Client: The target is an antitoxin from unclassified Candidatus Altiarchaeales: MTTASHYVFMDLEEMIKNGKYSKLHEISEKYSDRYNEDNELQTICDKIINSLATENQQELENIKKDLQQLINTRKMQTGGGSRLWFEDRR

My starting nanobody is: QVQLQESGGGLVQAGGSLRLSCAASGTSLSIRALGWYRQAPGKQREWVAGIIGSTIELYADFVKGRFTISRDNAKNTVFLQMNSLKPEDTAVYYCNRLEGIFRPREGPWGKGTQVTVSS

Structure prediction before any mutation:
């Protein structure tokens, strides 16, 4: 059973909200198998690193909005091998 | 154009220390997010440590407190202090921009600096 793709964006959003950037390594290890096949994940991680490197707080706020949109989009995706077994609409 | 030069490698006995340097030429903005990577013979290149901005230091789990990354902005240089070295730390060490820390990027890469730890 593959992990649904929105969880990585939730972890990144929580990291930014809490300012605990040491978690970036933990997140990278947890989702390393998905990184090379997920262009949106690669893009948002690059944005996060650049925003932290330039200390751009406004861009970090924009990234949090982008993360929320990615979470919502990935939750709404149809087609996944186990959707019927794990449908959480009730 | 920005170039990164690795140095400071060498042969050391297990338990010893080395300090690697990553000197940048060009714009100082390019070194604000840098990472150290290593590649042992026959293995894939792997991330070791990273520094983002002025305060964020990140380490792979295998470091276990043995390495410290730091920077000297006046010299446009990032350092990797490696203590308690083990034979399994033997590799060519590279620095590069810290992009996609989940895994190493394809390039461009410098020549690296060889670290050899004898038992």
């Amino acid at each position: 059973m593959t992990t649904a793709s929105h969880y990585v964006f939730m972890d990144l959003e929580e990291m930014i909200k809490n300012g605990k950037y040491s978690k970036l390594h933990e997140i990278s290890e947890k989702y390393s198998d998905r990184y090379n096949e997920d262009n949106e994940l690669q893009t948002i991680c690059d944005k996060i690193i650049n925003s932290l490197a330039t200390e751009n707080q406004q861009e970090l706020e924009n990234i949090k909005k982008d993360l929320q949109q990615l979470i919502n989009t990935r939750k709404m995706q149809t087609g996944g091998g186990s959707r019927l077994w794990f449908e959480d609409r009730r | 154009q920005v170039q990164l030069q690795e140095s400071g490698g060498g042969l050391v006995q297990a338990g010893g220390s080395l300090r690697l340097s990553c000197a940048a030429s060009g714009t100082s903005l390019s070194i604000r997010a840098l990472g150290w990577y290593r590649q042992a013979p026959g293995k894939q290149r792997e991330w070791v440590a990273g520094i983002i901005g002025s305060t964020i230091e990140l380490y792979a789990d295998f470091v276990k407190g043995r390495f410290t990354i730091s920077r000297d902005n006046a010299k446009n240089t990032v350092f990797l202090q490696m203590n308690s070295l083990k034979p399994e730390d033997t590799a060519v060490y590279y620095c590069n921009r810290l992009e996609g820390i989940f895994r190493p990027r394809e390039g461009p890469w410098g020549k690296g600096t060889q670290v050899t730890v004898s038992s």

Consultant: Every structure I describe, and every rise, fall or tie in binding, is computed rather than measured.

Client: Before I put E99Q and F102L on the order sheet, numbering straight along the chain, tell me: do they hurt binding?

Consultant: No, they are predicted to help, so this mutant becomes the template. In CDR3, Phe102 lies against the target's Ile27, Ser28, Tyr35, Leu41 and Cys45. Leu102 rests on target His25 instead, and the binder's Ile101 picks up Ile27. Position 99 only grazes the target either way, though glutamine removes a negative charge near target Asp46. Either swap could be responsible.

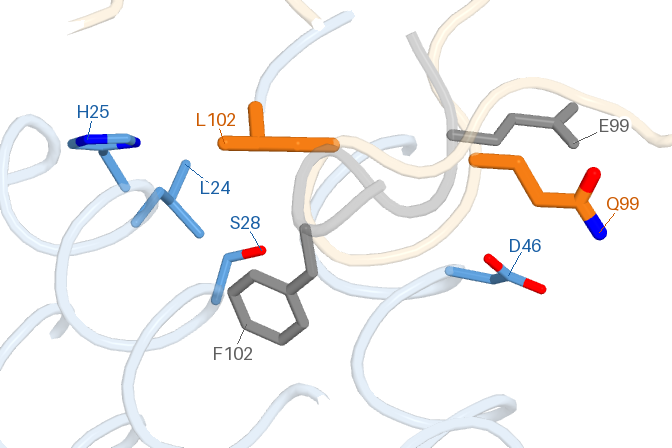
F102L and E99Q near target Leu24, His25, Ser28 and Asp46, with old side chains gray, new ones orange and target residues blue. Throughout, dashed lines are the polar contacts of just the one model drawn; the text counts only contacts that most of the models share.

Client: Tell me if L58G compromises binding.

Consultant: Yes, severely, in the prediction. Leu58 in CDR2 covers the target's Leu24. Glycine has no side chain to do that, and the binder's Ile101 also loses target Ile27. The leucine pairing probably provides valuable hydrophobic burial, so Leu58 stays.

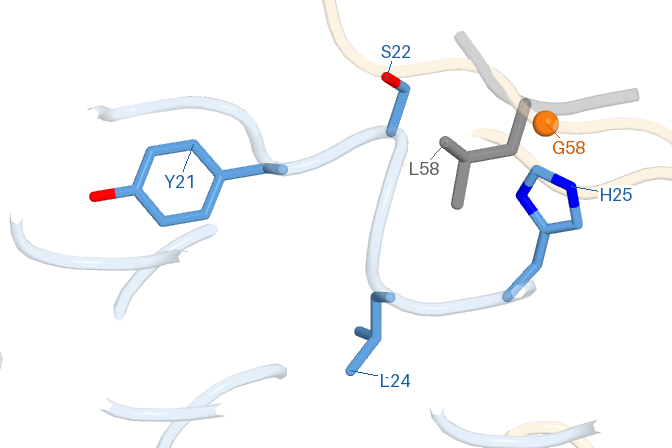
L58G with target Tyr21, Ser22, Leu24 and His25.

Client: I'm planning to introduce G53F. What happens to binding?

Consultant: Predicted binding falls sharply. Gly53 in CDR2 just brushes the target's Leu52, Ala53 and Glu55, and with phenylalanine there is no reliable docked arrangement. The loop may have no room for a ring.

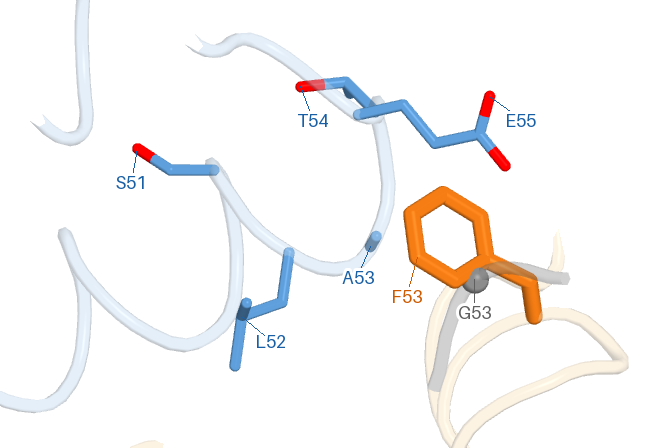
G53F with target Leu52, Ala53 and Glu55.

Client: What does L98I do to the strength of the complex?

Consultant: It is predicted to strengthen it, and Ile98 joins the template. Leu98 in CDR3 hardly reaches the target's Ile49, whereas isoleucine, branching closer to the backbone, settles against it. The binder's Ile101 loses target Ile27, and a backbone hydrogen bond to target Ser28 passes from Ile101 to Leu102. A snugger hydrophobic fit at Ile49 plausibly explains the gain.

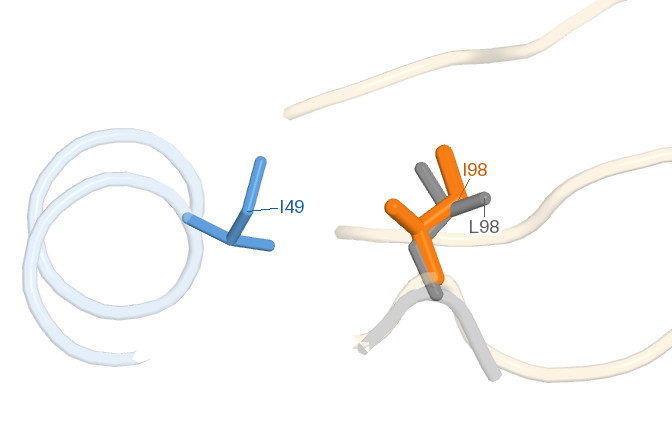
L98I with target Ile49.

Client: Before I order R32Q with G100H, do they hurt binding?

Consultant: Yes, predicted binding suffers, so neither is kept. Arg32 in CDR1 lies against target Ala53, hydrogen bonds to its backbone and forms a salt bridge with target Glu55. Shorter, uncharged glutamine keeps only a glancing touch on Ala53. In CDR3, Gly100's backbone bond to target Asp46 gives way to His100 bonding with Asp46 and Tyr35 and leaning on that tyrosine. Losing the arginine may outweigh those additions, but the swaps aren't separated.

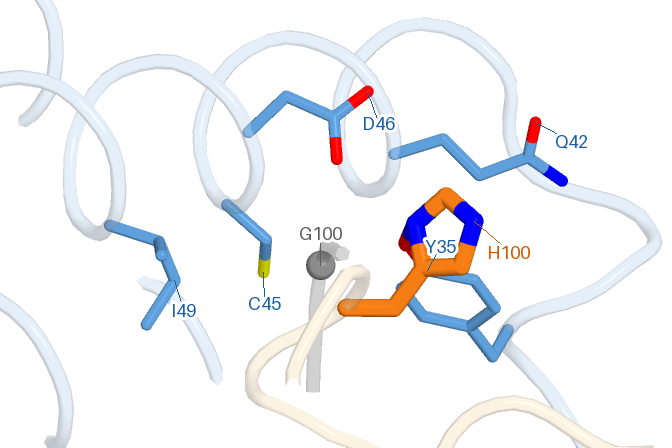
G100H with target Tyr35, Cys45, Asp46 and Ile49.

Client: Tell me if S54K plus I101Q compromises binding.

Consultant: Yes, the predicted loss is large. Ser54 in CDR2 hydrogen bonds to target Glu55 through both backbone and side chain, while the binder's Ile101 sits against target Ser28, Tyr35 and Cys45. The mutant has no dependable pose. Lysine might seem a natural partner for glutamate, but may be too long here, and glutamine puts a polar group on a largely hydrophobic patch. Either could be at fault.

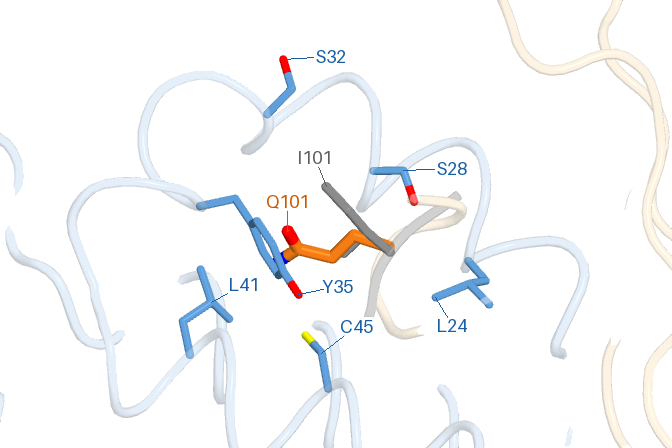
I101Q, laid onto the template's pose, with target Ser28, Tyr35, Leu41 and Cys45.

Client: I'm planning on I56V. What happens to binding?

Consultant: It decreases in the model, so Ile56 stays. This CDR2 residue spans the target's Tyr21 and Leu52. Valine, one carbon smaller, holds only Tyr21, and the binder's Leu102 loses its backbone bond to target Ser28. The extra reach seems to matter.

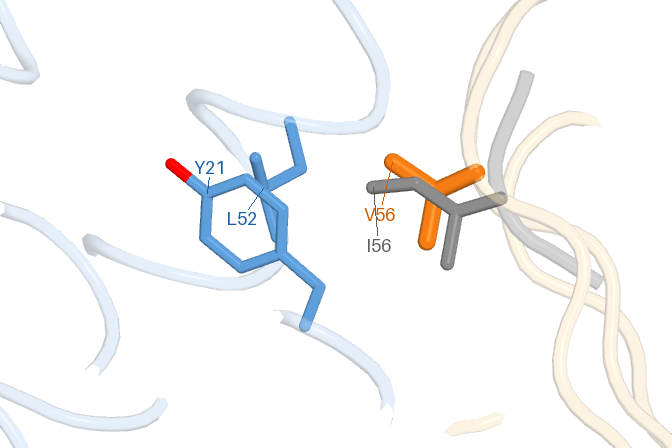
I56V with target Tyr21 and Leu52.

Client: What does I101N do to the strength of the complex?

Consultant: It is expected to weaken it greatly. The binder shifts, and position 101 leaves target Ser28, Tyr35 and Cys45. Asn101 ends up against target Glu55, with a backbone-to-backbone bond to target Leu52. The binder's Arg32 loses its hydrogen bond and salt bridge, and Ile98 comes off target Ile49. A small polar side chain apparently cannot anchor CDR3 on the original patch.

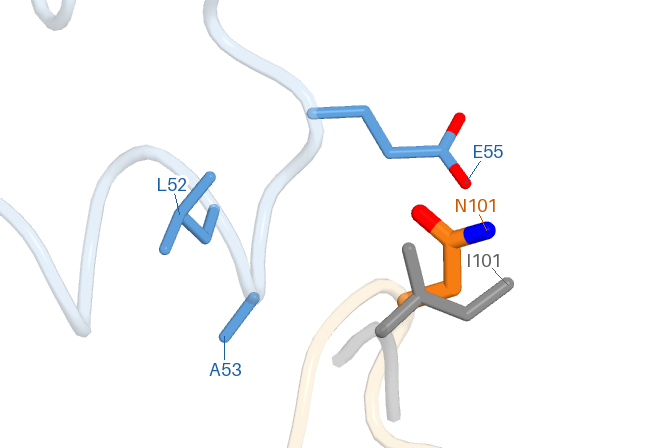
I101N with target Leu52, Ala53 and Glu55, the old binder laid onto the new pose.

Client: Before G53T goes on the order sheet, does it hurt binding?

Consultant: Yes, predicted binding suffers badly. Threonine makes firmer contact with target Ala53 than glycine does, but the binder's Arg32 loses its hold on both Ala53 and Glu55. Small gains elsewhere, such as binder Leu58 meeting target Ser22, don't compensate. Even a modest side chain seems to crowd out the arginine.

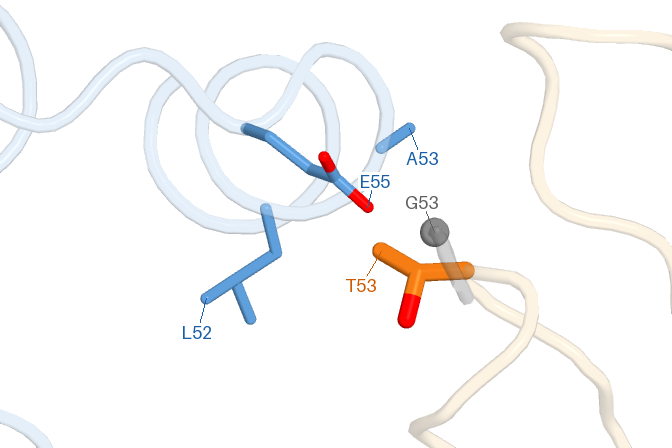
G53T with target Leu52, Ala53 and Glu55.

Client: Tell me if G53Y compromises binding.

Consultant: Yes, heavily, according to the prediction. Glycine's light touch on target Leu52, Ala53 and Glu55 gives way to no credible pose at all. With phenylalanine, threonine and tyrosine all faring poorly, I infer that this spot needs glycine's small size or its backbone freedom.

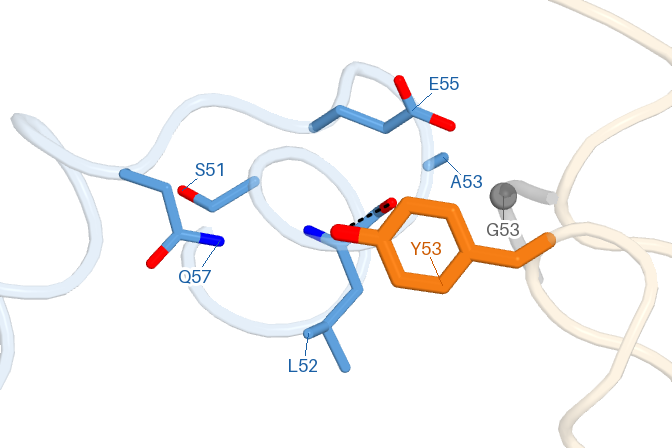
G53Y with target Leu52, Ala53, Glu55 and Gln57.

Client: I'm planning to combine I56V and L102F. What happens to binding?

Consultant: The model shows a steep decrease. Val56 again misses target Leu52. The binder's Leu102 touches target Leu24 and His25 and makes a backbone bond to Ser28; Phe102 lies on Leu24 and Ser28, without His25 or that bond. The drop exceeds that of I56V alone, suggesting leucine suits position 102 better in this template.

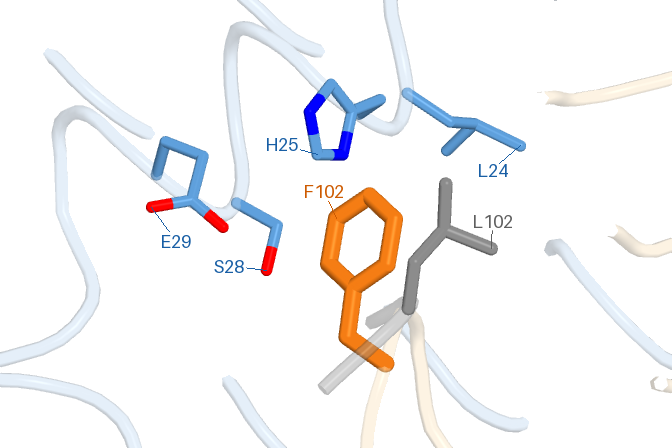
L102F with target Leu24, His25, Ser28 and Glu29.

Client: What do G53F and L102R do to the strength of the complex?

Consultant: They weaken it drastically in the prediction, leaving no trustworthy pose. Arginine puts a charge where Leu102 covers target Leu24 and His25, which may be unhelpful. But G53F alone already unsettles the complex, so this says little about Arg102.

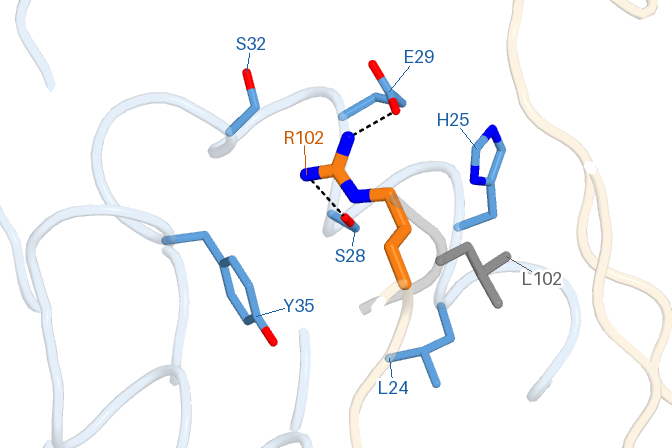
L102R with target Leu24, His25, Ser28 and Glu29.

Client: Before I order I56P, does it hurt binding?

Consultant: Yes, by a wide predicted margin. Proline keeps neither of Ile56's partners, target Tyr21 and Leu52. The binder's Thr55 takes them over, but its Ser54 loses the backbone bond to target Glu55. Proline's constrained backbone probably reshapes CDR2.

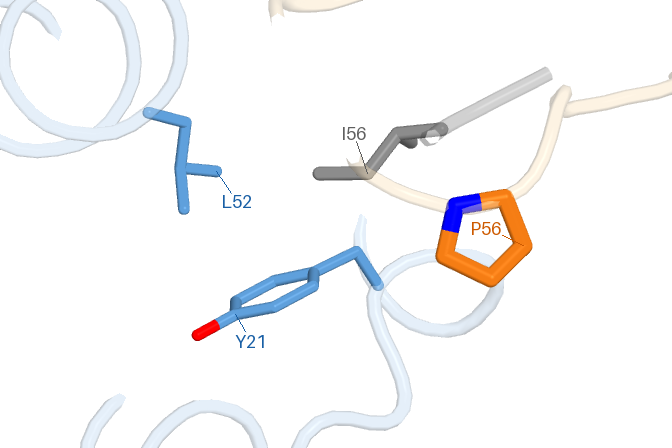
I56P with target Tyr21 and Leu52.

Client: Tell me if I101F compromises binding.

Consultant: It doesn't; it is predicted to strengthen it, and this mutant is the new template. Phenylalanine keeps isoleucine's contacts with target Ser28, Tyr35 and Cys45 and adds Ile27, Tyr31, Ser32 and Leu41. That is much the same pocket Phe102 occupies in the starting nanobody. The binder's Gly100 gains a backbone bond to target Tyr35 and its Arg103 bonds to target Ser32, though Leu102 loses its bond to Ser28. The ring seems to fill this hydrophobic, partly aromatic hollow more completely.

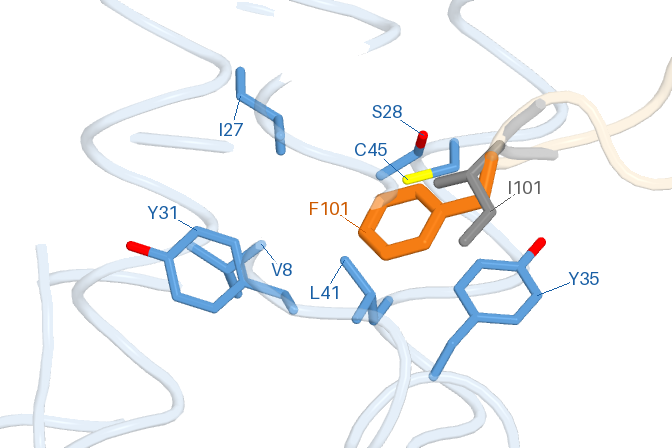
I101F with target Ile27, Ser28, Tyr31, Tyr35, Leu41 and Cys45.

Client: I'm planning to introduce S54V and L102P. What happens to binding?

Consultant: Computed binding plunges, and the pose moves. Valine has no hydroxyl, and both of Ser54's bonds to target Glu55 disappear. Position 102 leaves target Leu24 and His25, with proline merely skimming Glu55. The binder also loses Arg32's salt bridge, Gly100's bond to target Tyr35 and Phe101's contact with target Ser32. Two loops change at once, so I can't divide the blame.

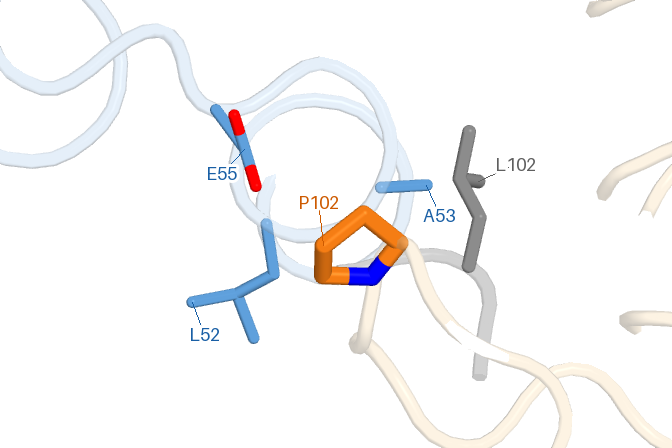
L102P with target Leu52, Ala53 and Glu55, the old binder laid onto the new pose.

Client: What do G100T and F101Y do to the strength of the complex?

Consultant: They are predicted to weaken it greatly. Gly100's backbone bonds to target Tyr35 and Asp46 vanish, Tyr101 retains only Ser28 from the pocket, and the binder's Arg103 loses target Ser32. Threonine may distort the loop, or tyrosine's hydroxyl may be hard to bury; this mutant cannot distinguish the two.

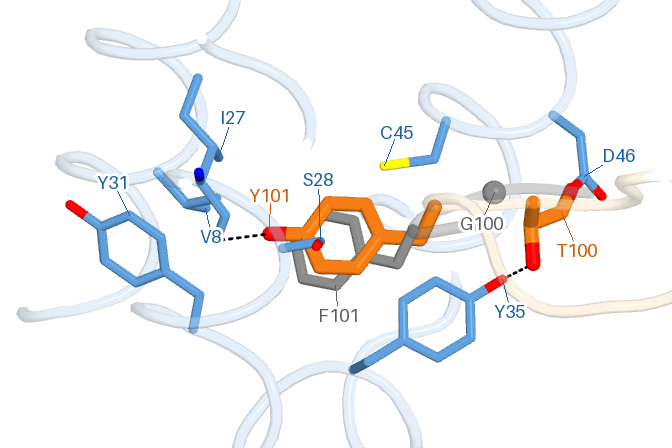
F101Y and G100T with target Ile27, Tyr31, Tyr35, Cys45 and Asp46.

Client: Which design comes out best overall?

Consultant: The template carrying L98I, E99Q, I101F and F102L. It has a confidently modelled interface and is predicted to bind far better than the start. Its sequence is: QVQLQESGGGLVQAGGSLRLSCAASGTSLSIRALGWYRQAPGKQREWVAGIIGSTIELYADFVKGRFTISRDNAKNTVFLQMNSLKPEDTAVYYCNRIQGFLRPREGPWGKGTQVTVSS

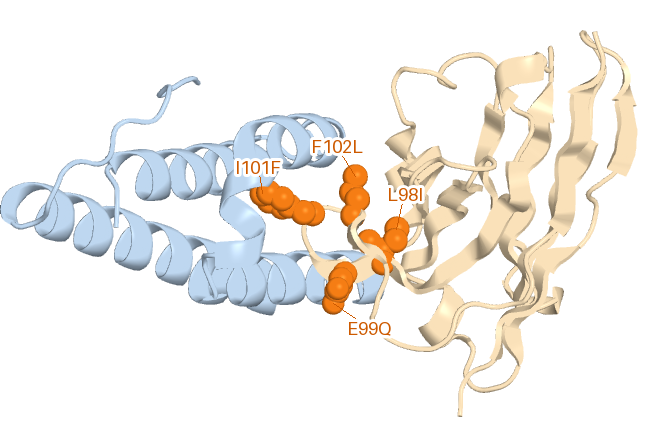
The whole final complex, with the target pale blue, the binder pale orange and side chains that differ from the start as orange spheres.

Client: So what does this target want from a binder?

Consultant: The predictions favor well-fitted hydrophobic side chains along its helices. In the binder, that means phenylalanine at 101 for the pocket around target Ile27, Tyr31, Tyr35, Leu41 and Cys45, isoleucine at 98 for Ile49, and isoleucine at 56 to span Tyr21 and Leu52. Leucines at 58 and 102 cover target Leu24, with Leu102 and framework Trp47 meeting His25, while binder Ile52 rests on target Leu52 and Ala53.

They also favor retaining the polar contacts: binder Arg32 and Ser54 with target Glu55, Gly100's backbone with Tyr35 and Asp46, and Arg103 with Ser32 and Asn36. Support for these is less direct, since none is swapped alone.

They argue against adding a side chain at binder position 53, trimming 56 or 58, putting proline at 56, or placing a small polar residue at 101.